Student: The target is a DUF4183 domain-containing protein from Amphibacillus: MNKHRIKGTQVYDWTKKKQCIKISVPIRSAALSIRAETYQYNAQSDGEKYTYTNADERTEYGNRGILDPKKMTLVNLYVNGVLQPTNTYAVKEGELRFQTDRPPIADAPIILHFIKLYLT

The starting minibinder is: GKEEVEKKLEKLSEEEQVEAIIVILIIAQRLEAGFSKKFIEDYFEQFFKEKDFSDKVKKVYKAKIKYIFN

The two are predicted to dock like this:
């Protein structure tokens, strides 16, 4: 699991190189220190199925499965590198279900990016 | 406007400031991906049902959405 410290206005997105988003927050007597823990579940579409489970994980990149989204700050789904609107899928621990008319195109990478942010 | 968002941010506790940062980051990611106002609002409707964020942070969210899309 990769741990990241978020300093001020900077957010890293390994799939995109973008200018930092600047966030001005009044700081009382001490600077905020925010830690990020991330995990990526990786699978590959067969062009046919709509439901992905822990058994579908490409373990070259990790083996933790589909994490419980209720324990995460944020969960993003990317299909073929494109961020998906949340009305196109549902996630629960161990299961990703596509809610689209068609399955992901064959061979498309499927990535669930799990992010937990907390104050340290 | 921008001043309204900044005023609301100044009233937050440390924990609420973390919550507000999370909200602003999510908005920024969706905007960069080209999501509409409606899709972003639908996301947060479910998000706030699942996460116990303070009412002050929800007001920051509403002020931020108004600022961005007006």
């Amino acid at each position: 699991m990769n741990k990241h410290r978020i300093k001020g206005t900077q957010v890293y997105d390994w799939t995109k190189k973008k200018q930092c988003i600047k966030i001005s927050v009044p700081i009382r007597s001490a600077a905020l220190s925010i830690r990020a823990e991330t995990y990526q579940y990786n699978a590959q579409s067969d062009g046919e199925k709509y439901t992905y489970t822990n058994a579908d994980e490409r373990t070259e990149y990790g083996n933790r499965g589909i994490l419980d989204p209720k324990k995460m700050t944020l969960v993003n789904l990317y299909v073929n590198g494109v961020l998906q609107p949340t009305n196109t899928y549902a996630v629960k621990e161990g299961e990703l279900r596509f809610q689209t008319d068609r399955p992901p195109i064959a061979d498309a990478p499927i990535i669930l990016h799990f992010i937990k942010l907390y104050l340290t | 406007g921008k001043e309204e968002v900044e005023k609301k941010l100044e009233k937050l506790s440390e924990e609420e400031q973390v919550e507000a940062i999370i909200v602003i980051l999510i908005i920024a990611q969706r905007l960069e991906a080209g999501f509409s106002k409606k899709f972003i609002e639908d996301y947060f409707e479910q998000f706030f049902k699942e996460k116990d964020f303070s009412d002050k942070v929800k007001k920051v969210y509403k002020a931020k959405i108004k600022y961005i899309f007006n």

Tutor: All structures and binding changes here come from computer predictions, not lab measurements.

Student: Is changing binder I to A at position 21 and L to F at 25 predicted to gain binding?

Tutor: No, it is neutral, so the start remains the running best. A21 loosens the contact with target I34, while F25 reaches target L74, perhaps compensating.

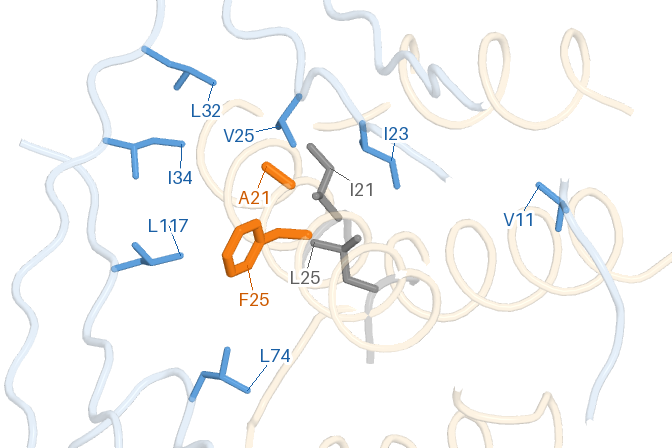
I21A and L25F near target I34 and L74, with old side chains gray, new ones orange and target residues blue. Here and below, any dashes link polar atoms that lie close in one sampled model; a bond that most other predictions lack is treated as absent in the text.

Student: How would you classify L to W at 9, I to M at 26 and Q to N at 29?

Tutor: Affinity-reducing in the prediction, and discarded. Binder I26 rests on target L74, but the variant has no reliable pose, so contacts cannot explain the loss.

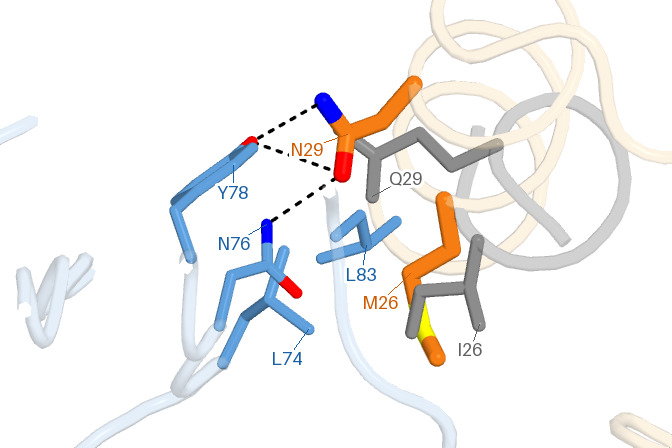
Q29N and I26M near target L74, N76 and L83.

Student: Are E to S at 15, Q to M at 17 and F to Y at 39 expected to increase affinity?

Tutor: No, little change is expected, and none is kept. M17 meets target L32 and Y39 hydrogen-bonds to the target's T86 backbone, but binder F35 leaves target Q84.

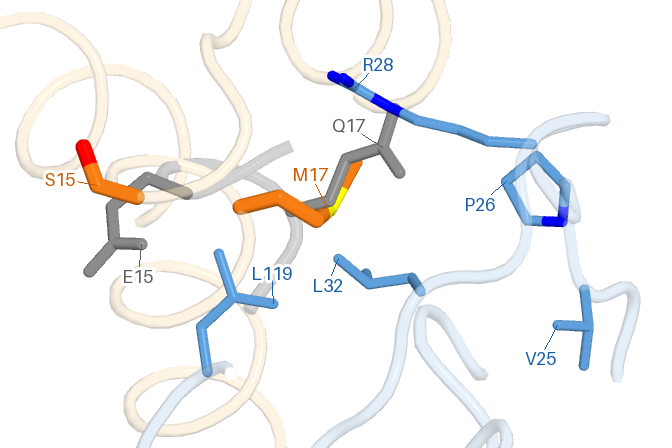
Q17M and E15S near target R28, L32 and L119.

Student: Do V to L at 18, I to D at 24 and Y to F at 43 strengthen or weaken the modelled complex?

Tutor: They strengthen it greatly, giving a new running best. In the binder's second helix, L18 keeps valine's contacts with target I34 and L119 and adds L117 and Y118. In the third, F43 adds target L74 to T86. D24 has no steady partner. Fuller hydrophobic packing probably helps, though no change is isolated.

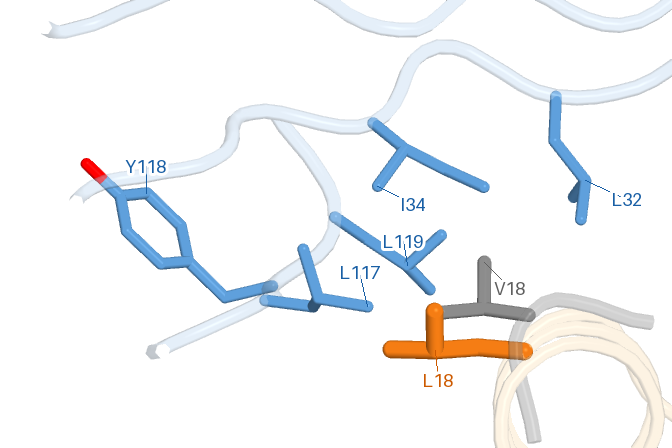
V18L near target I34, L117, Y118 and L119.

Student: Do Q to L at 17 and F to W at 35 count as a predicted gain of binding?

Tutor: Yes, and both join the running best. The larger ring of W35, in a binder loop, covers target Q84 as well as L83 and P85, while L17 only grazes the target. Binder L9, E15 and F39 also gain contacts, so credit is uncertain.

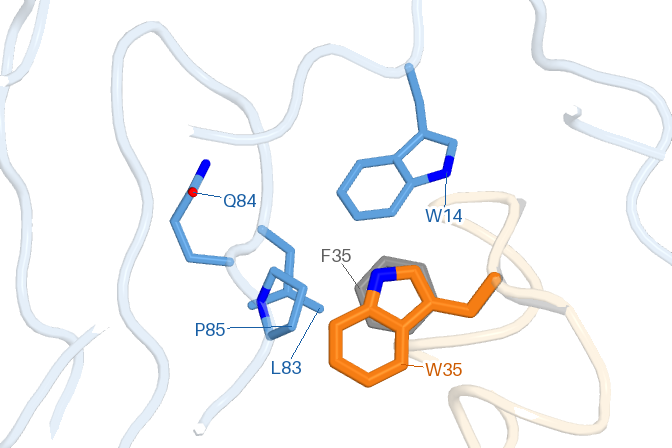
F35W near target L83, Q84 and P85, with the old binder laid onto the new pose.

Student: Where do you place L to M at 9 with F to A at 43?

Tutor: Among the predicted affinity-reducing variants, so we drop it. M9 keeps target P26 and adds a backbone hydrogen bond to R28. Tiny A43, however, loses target L74, the likelier cause.

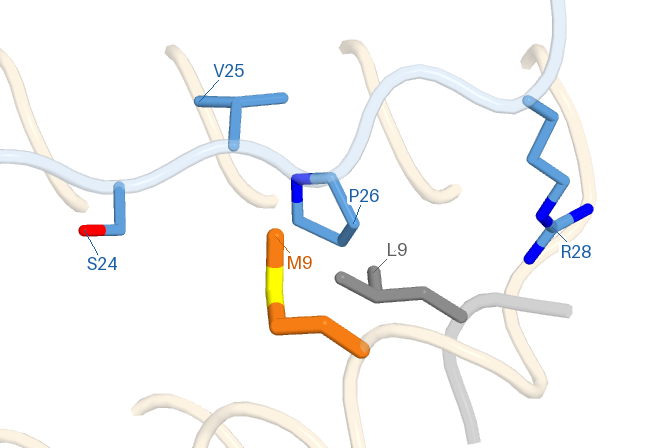
L9M near target P26 and R28.

Student: Should A to I at 33 with F to L at 43 raise affinity?

Tutor: No, a large decrease is expected, and neither stays. A33 and F43 lie against target L83 and L74 respectively. Isoleucine might crowd its site, but without a dependable pose that is a guess.

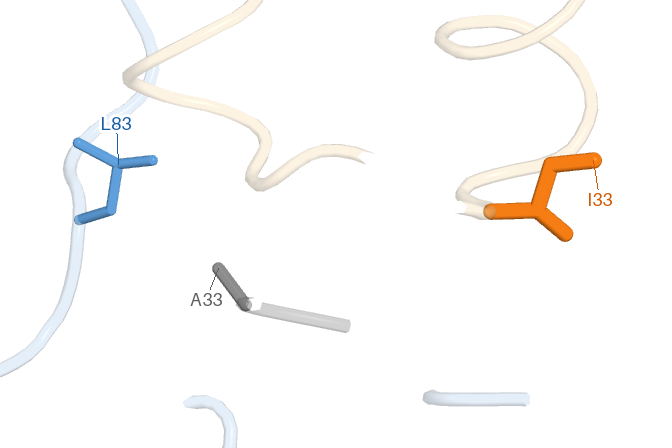
A33I near target L83, with the variant laid onto the earlier design's pose.

Student: Do V to I at 23 and F to L at 39 tighten or loosen the modelled complex?

Tutor: Neither, so the running best stands. Binder position 23 has no steady contact either way, and L39 trades target Y12 and W14 for P85, apparently an even exchange.

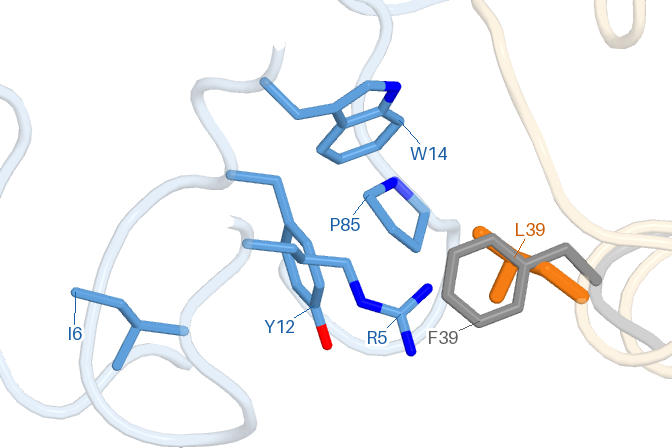
F39L near target Y12, W14 and P85.

Student: Is W to F at 35 with F to L at 39 a predicted gain-of-binding variant?

Tutor: No, it is neutral and not adopted. L39 makes the same trade, and F35 gives up target Q84 but holds L83 and P85. Tryptophan therefore seems dispensable.

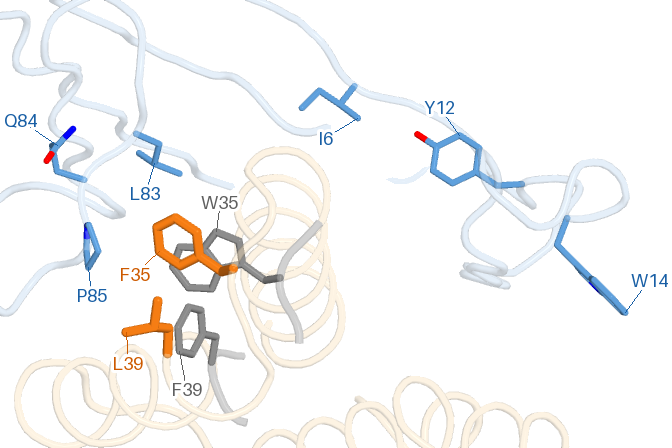
W35F and F39L near target W14, L83, Q84 and P85.

Student: What class fits L to F at 18, Q to Y at 29 and F to T at 47?

Tutor: Strongly affinity-reducing, as predicted, and rejected. F18 keeps leucine's partners, but Y29 exchanges a hydrogen bond to target N76 for packing against L74 and I115, and T47 loses a faint touch on target T73. The lost bond or the added bulk may matter, as the pose moves.

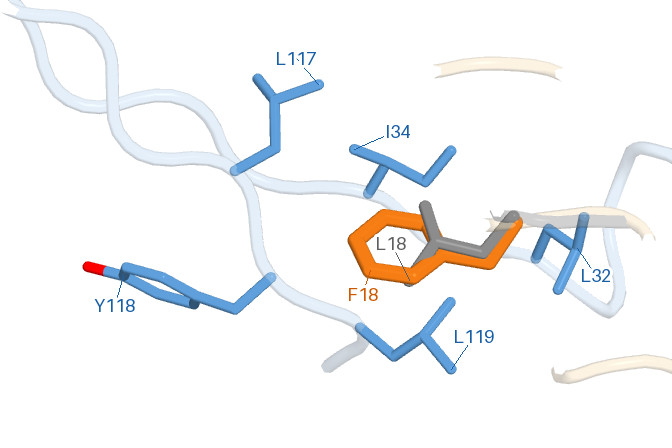
L18F near target I34, L117, Y118 and L119, with the old binder laid onto the new pose.

Student: Would you expect higher affinity from E to Y at 14 and D to M at 24?

Tutor: No, much lower affinity is expected, so both go. Y14 adds target R28 to L32, and M24 reaches target I21 and I23. Yet the binder shifts, and its L9 and F39 lose their partners. Replacing these acidic residues may disturb the overall fit.

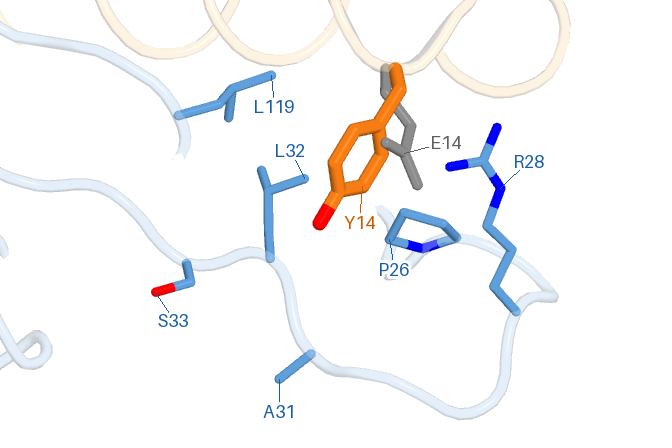
E14Y near target R28 and L32, with the old binder laid onto the new pose.

Student: Is the modelled complex stronger or weaker with V to I at 5 and F to Y at 47?

Tutor: Stronger, and this becomes the running best. F47 only brushes target T73, whereas Y47 hydrogen-bonds to its backbone, plausibly through the added hydroxyl. I5 has no steady contact. The pose also adjusts: binder I21 gains target I23 and I34, while binder L9 and F39 lose contacts.

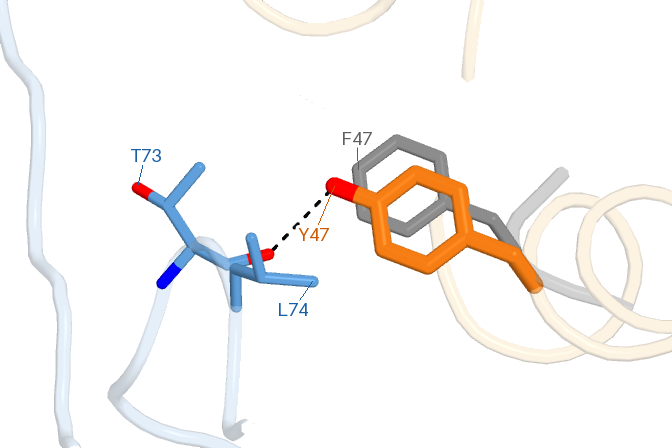
F47Y near target T73 and L74.

Student: Do S to N at 13 and E to L at 14 gain binding in the prediction?

Tutor: No, binding is neutral, and we keep neither. N13 loses a slight touch on target R28, and L14 sits more loosely on target L32 than glutamate does. Glutamate appears replaceable here.

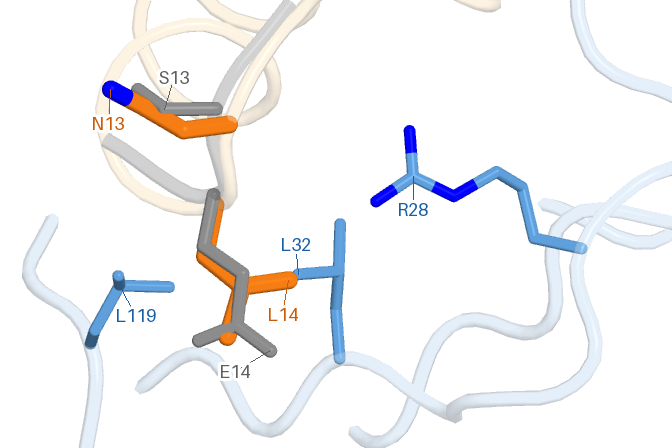
E14L and S13N near target R28, L32 and L119.

Student: How do L to F at 12 and L to I at 18 classify?

Tutor: As sharply affinity-reducing in the prediction, so they are dropped. F12 loses a faint contact with target R28, I18 misses target L117, and binder I21 loses its partners. Isoleucine branches nearer the backbone than leucine, which may spoil the fit.

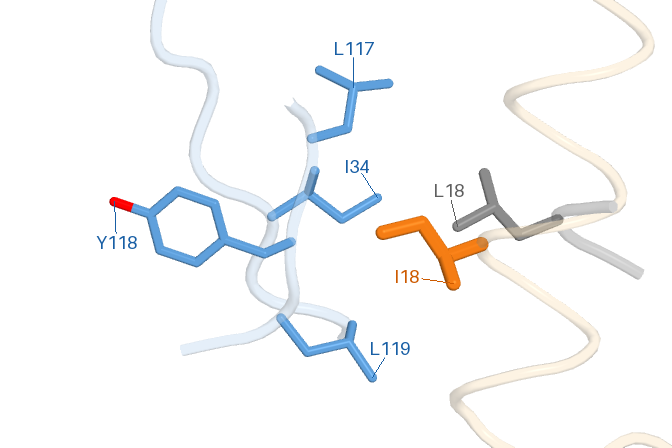
L18I near target I34, L117, Y118 and L119.

Student: Is an affinity increase expected from L to G at 17, F to Y at 43 and Y to K at 47?

Tutor: No, a steep decrease is expected, and the running best holds. K47 preserves the bond to target T73, but Y43 loses target L74 and binder L18 slips off target L117. G17 still skims target L32, though glycine may destabilize the helix.

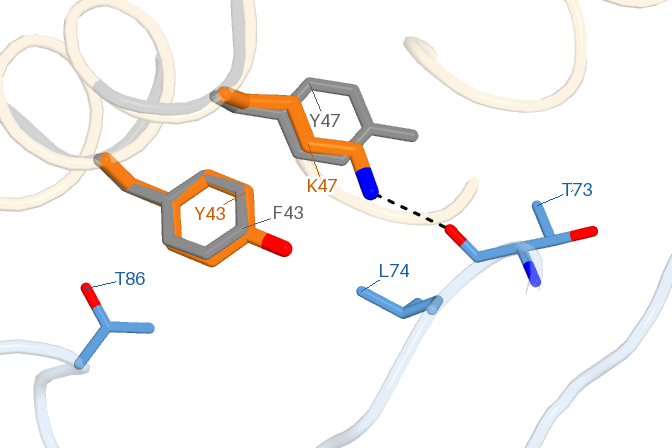
F43Y and Y47K near target T73, L74 and T86, with the old binder laid onto the new pose.

Student: Do I to L at 22 and F to H at 43 strengthen or weaken the predicted complex?

Tutor: They weaken it greatly and are discarded. L22 adds target L74 and L117 to T73, but H43 loses L74 and hardly reaches T86. A polar ring probably suits this hydrophobic spot poorly.

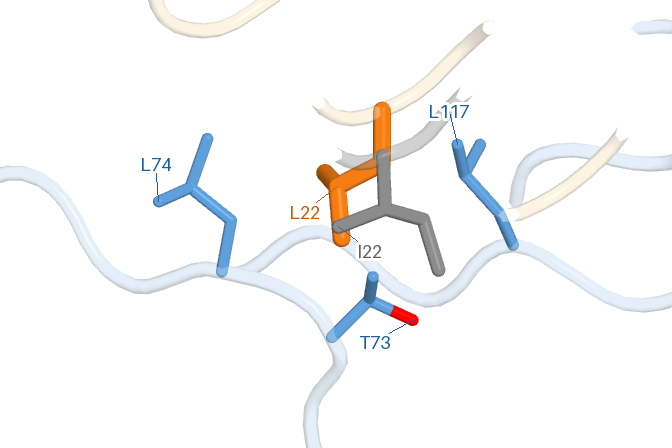
I22L near target T73, L74 and L117.

Student: Are L to Q at 17, L to V at 18 and F to Y at 43 a predicted gain?

Tutor: No, they lose binding and are not kept. Q17 remains peripheral and Y43 retains target L74 and T86, but the shorter V18 loses target L117 and Y118, again suggesting that leucine's reach matters.

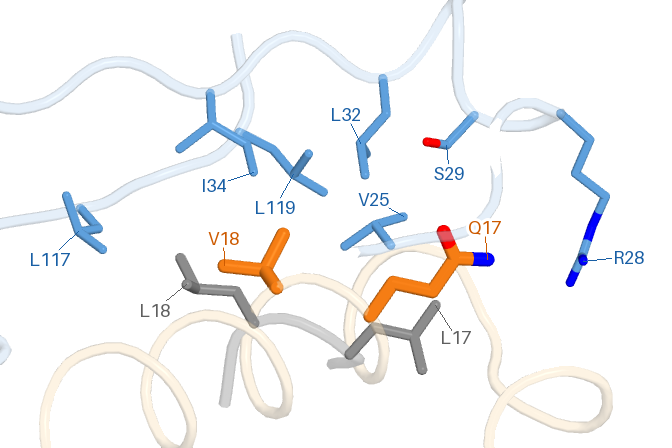
L18V and L17Q near target L32, I34, L117 and L119.

Student: How would you class I to M at 21 with K to W at 51?

Tutor: Predicted affinity-reducing, so neither is retained. M21 keeps target I34 but loses I23. W51 leans on target K70, giving up lysine's hydrogen bonds to the P69 and M72 backbone. Either loss could contribute.

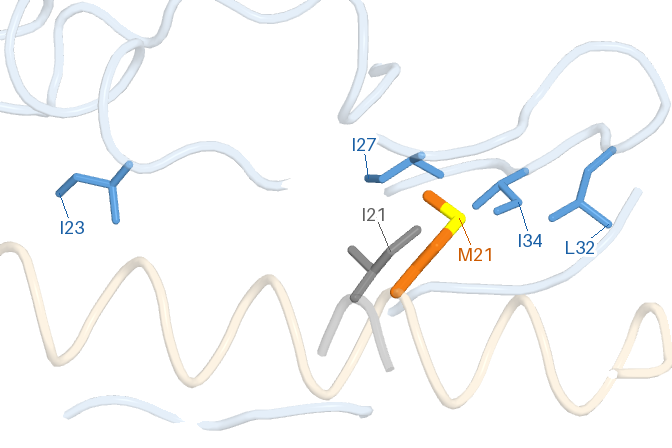
I21M near target I23 and I34.

Student: Which design is best overall?

Tutor: The one from trial 12, carrying I5, L17, L18, D24, W35, F43 and Y47. Its interface is confidently modelled, with predicted binding far better than the start's: GKEEIEKKLEKLSEEELLEAIIVDLIIAQRLEAGWSKKFIEDFFEQYFKEKDFSDKVKKVYKAKIKYIFN

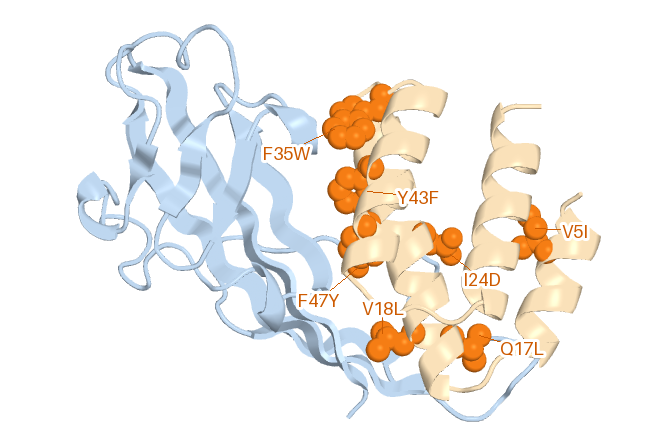
The final complex, with the target pale blue, the binder pale orange and side chains that differ from the start as orange spheres.

Student: What does this target want from a binder?

Tutor: The predictions favor well-fitted hydrophobic side chains. Binder L18 covers target I34 and L117 to L119, while binder I21, I22 and I26 continue along target I23, T73 and L74. Phenylalanine at 43 spans target L74 and T86, and alanine at 33 with an aromatic ring at 35 covers the target's L83 loop.

They also favor polar partners alongside: binder Q29 and R30 for target N76, and Y47 and K51 for the target backbone at P69, M72 and T73. Position 39 tolerates some variety.

Avoid replacing L18, F43, Q29 or K51, since every variant doing so is predicted to bind less well, although each carries other changes too. Extra contacts alone are no reliable guide when they come with a displaced binder.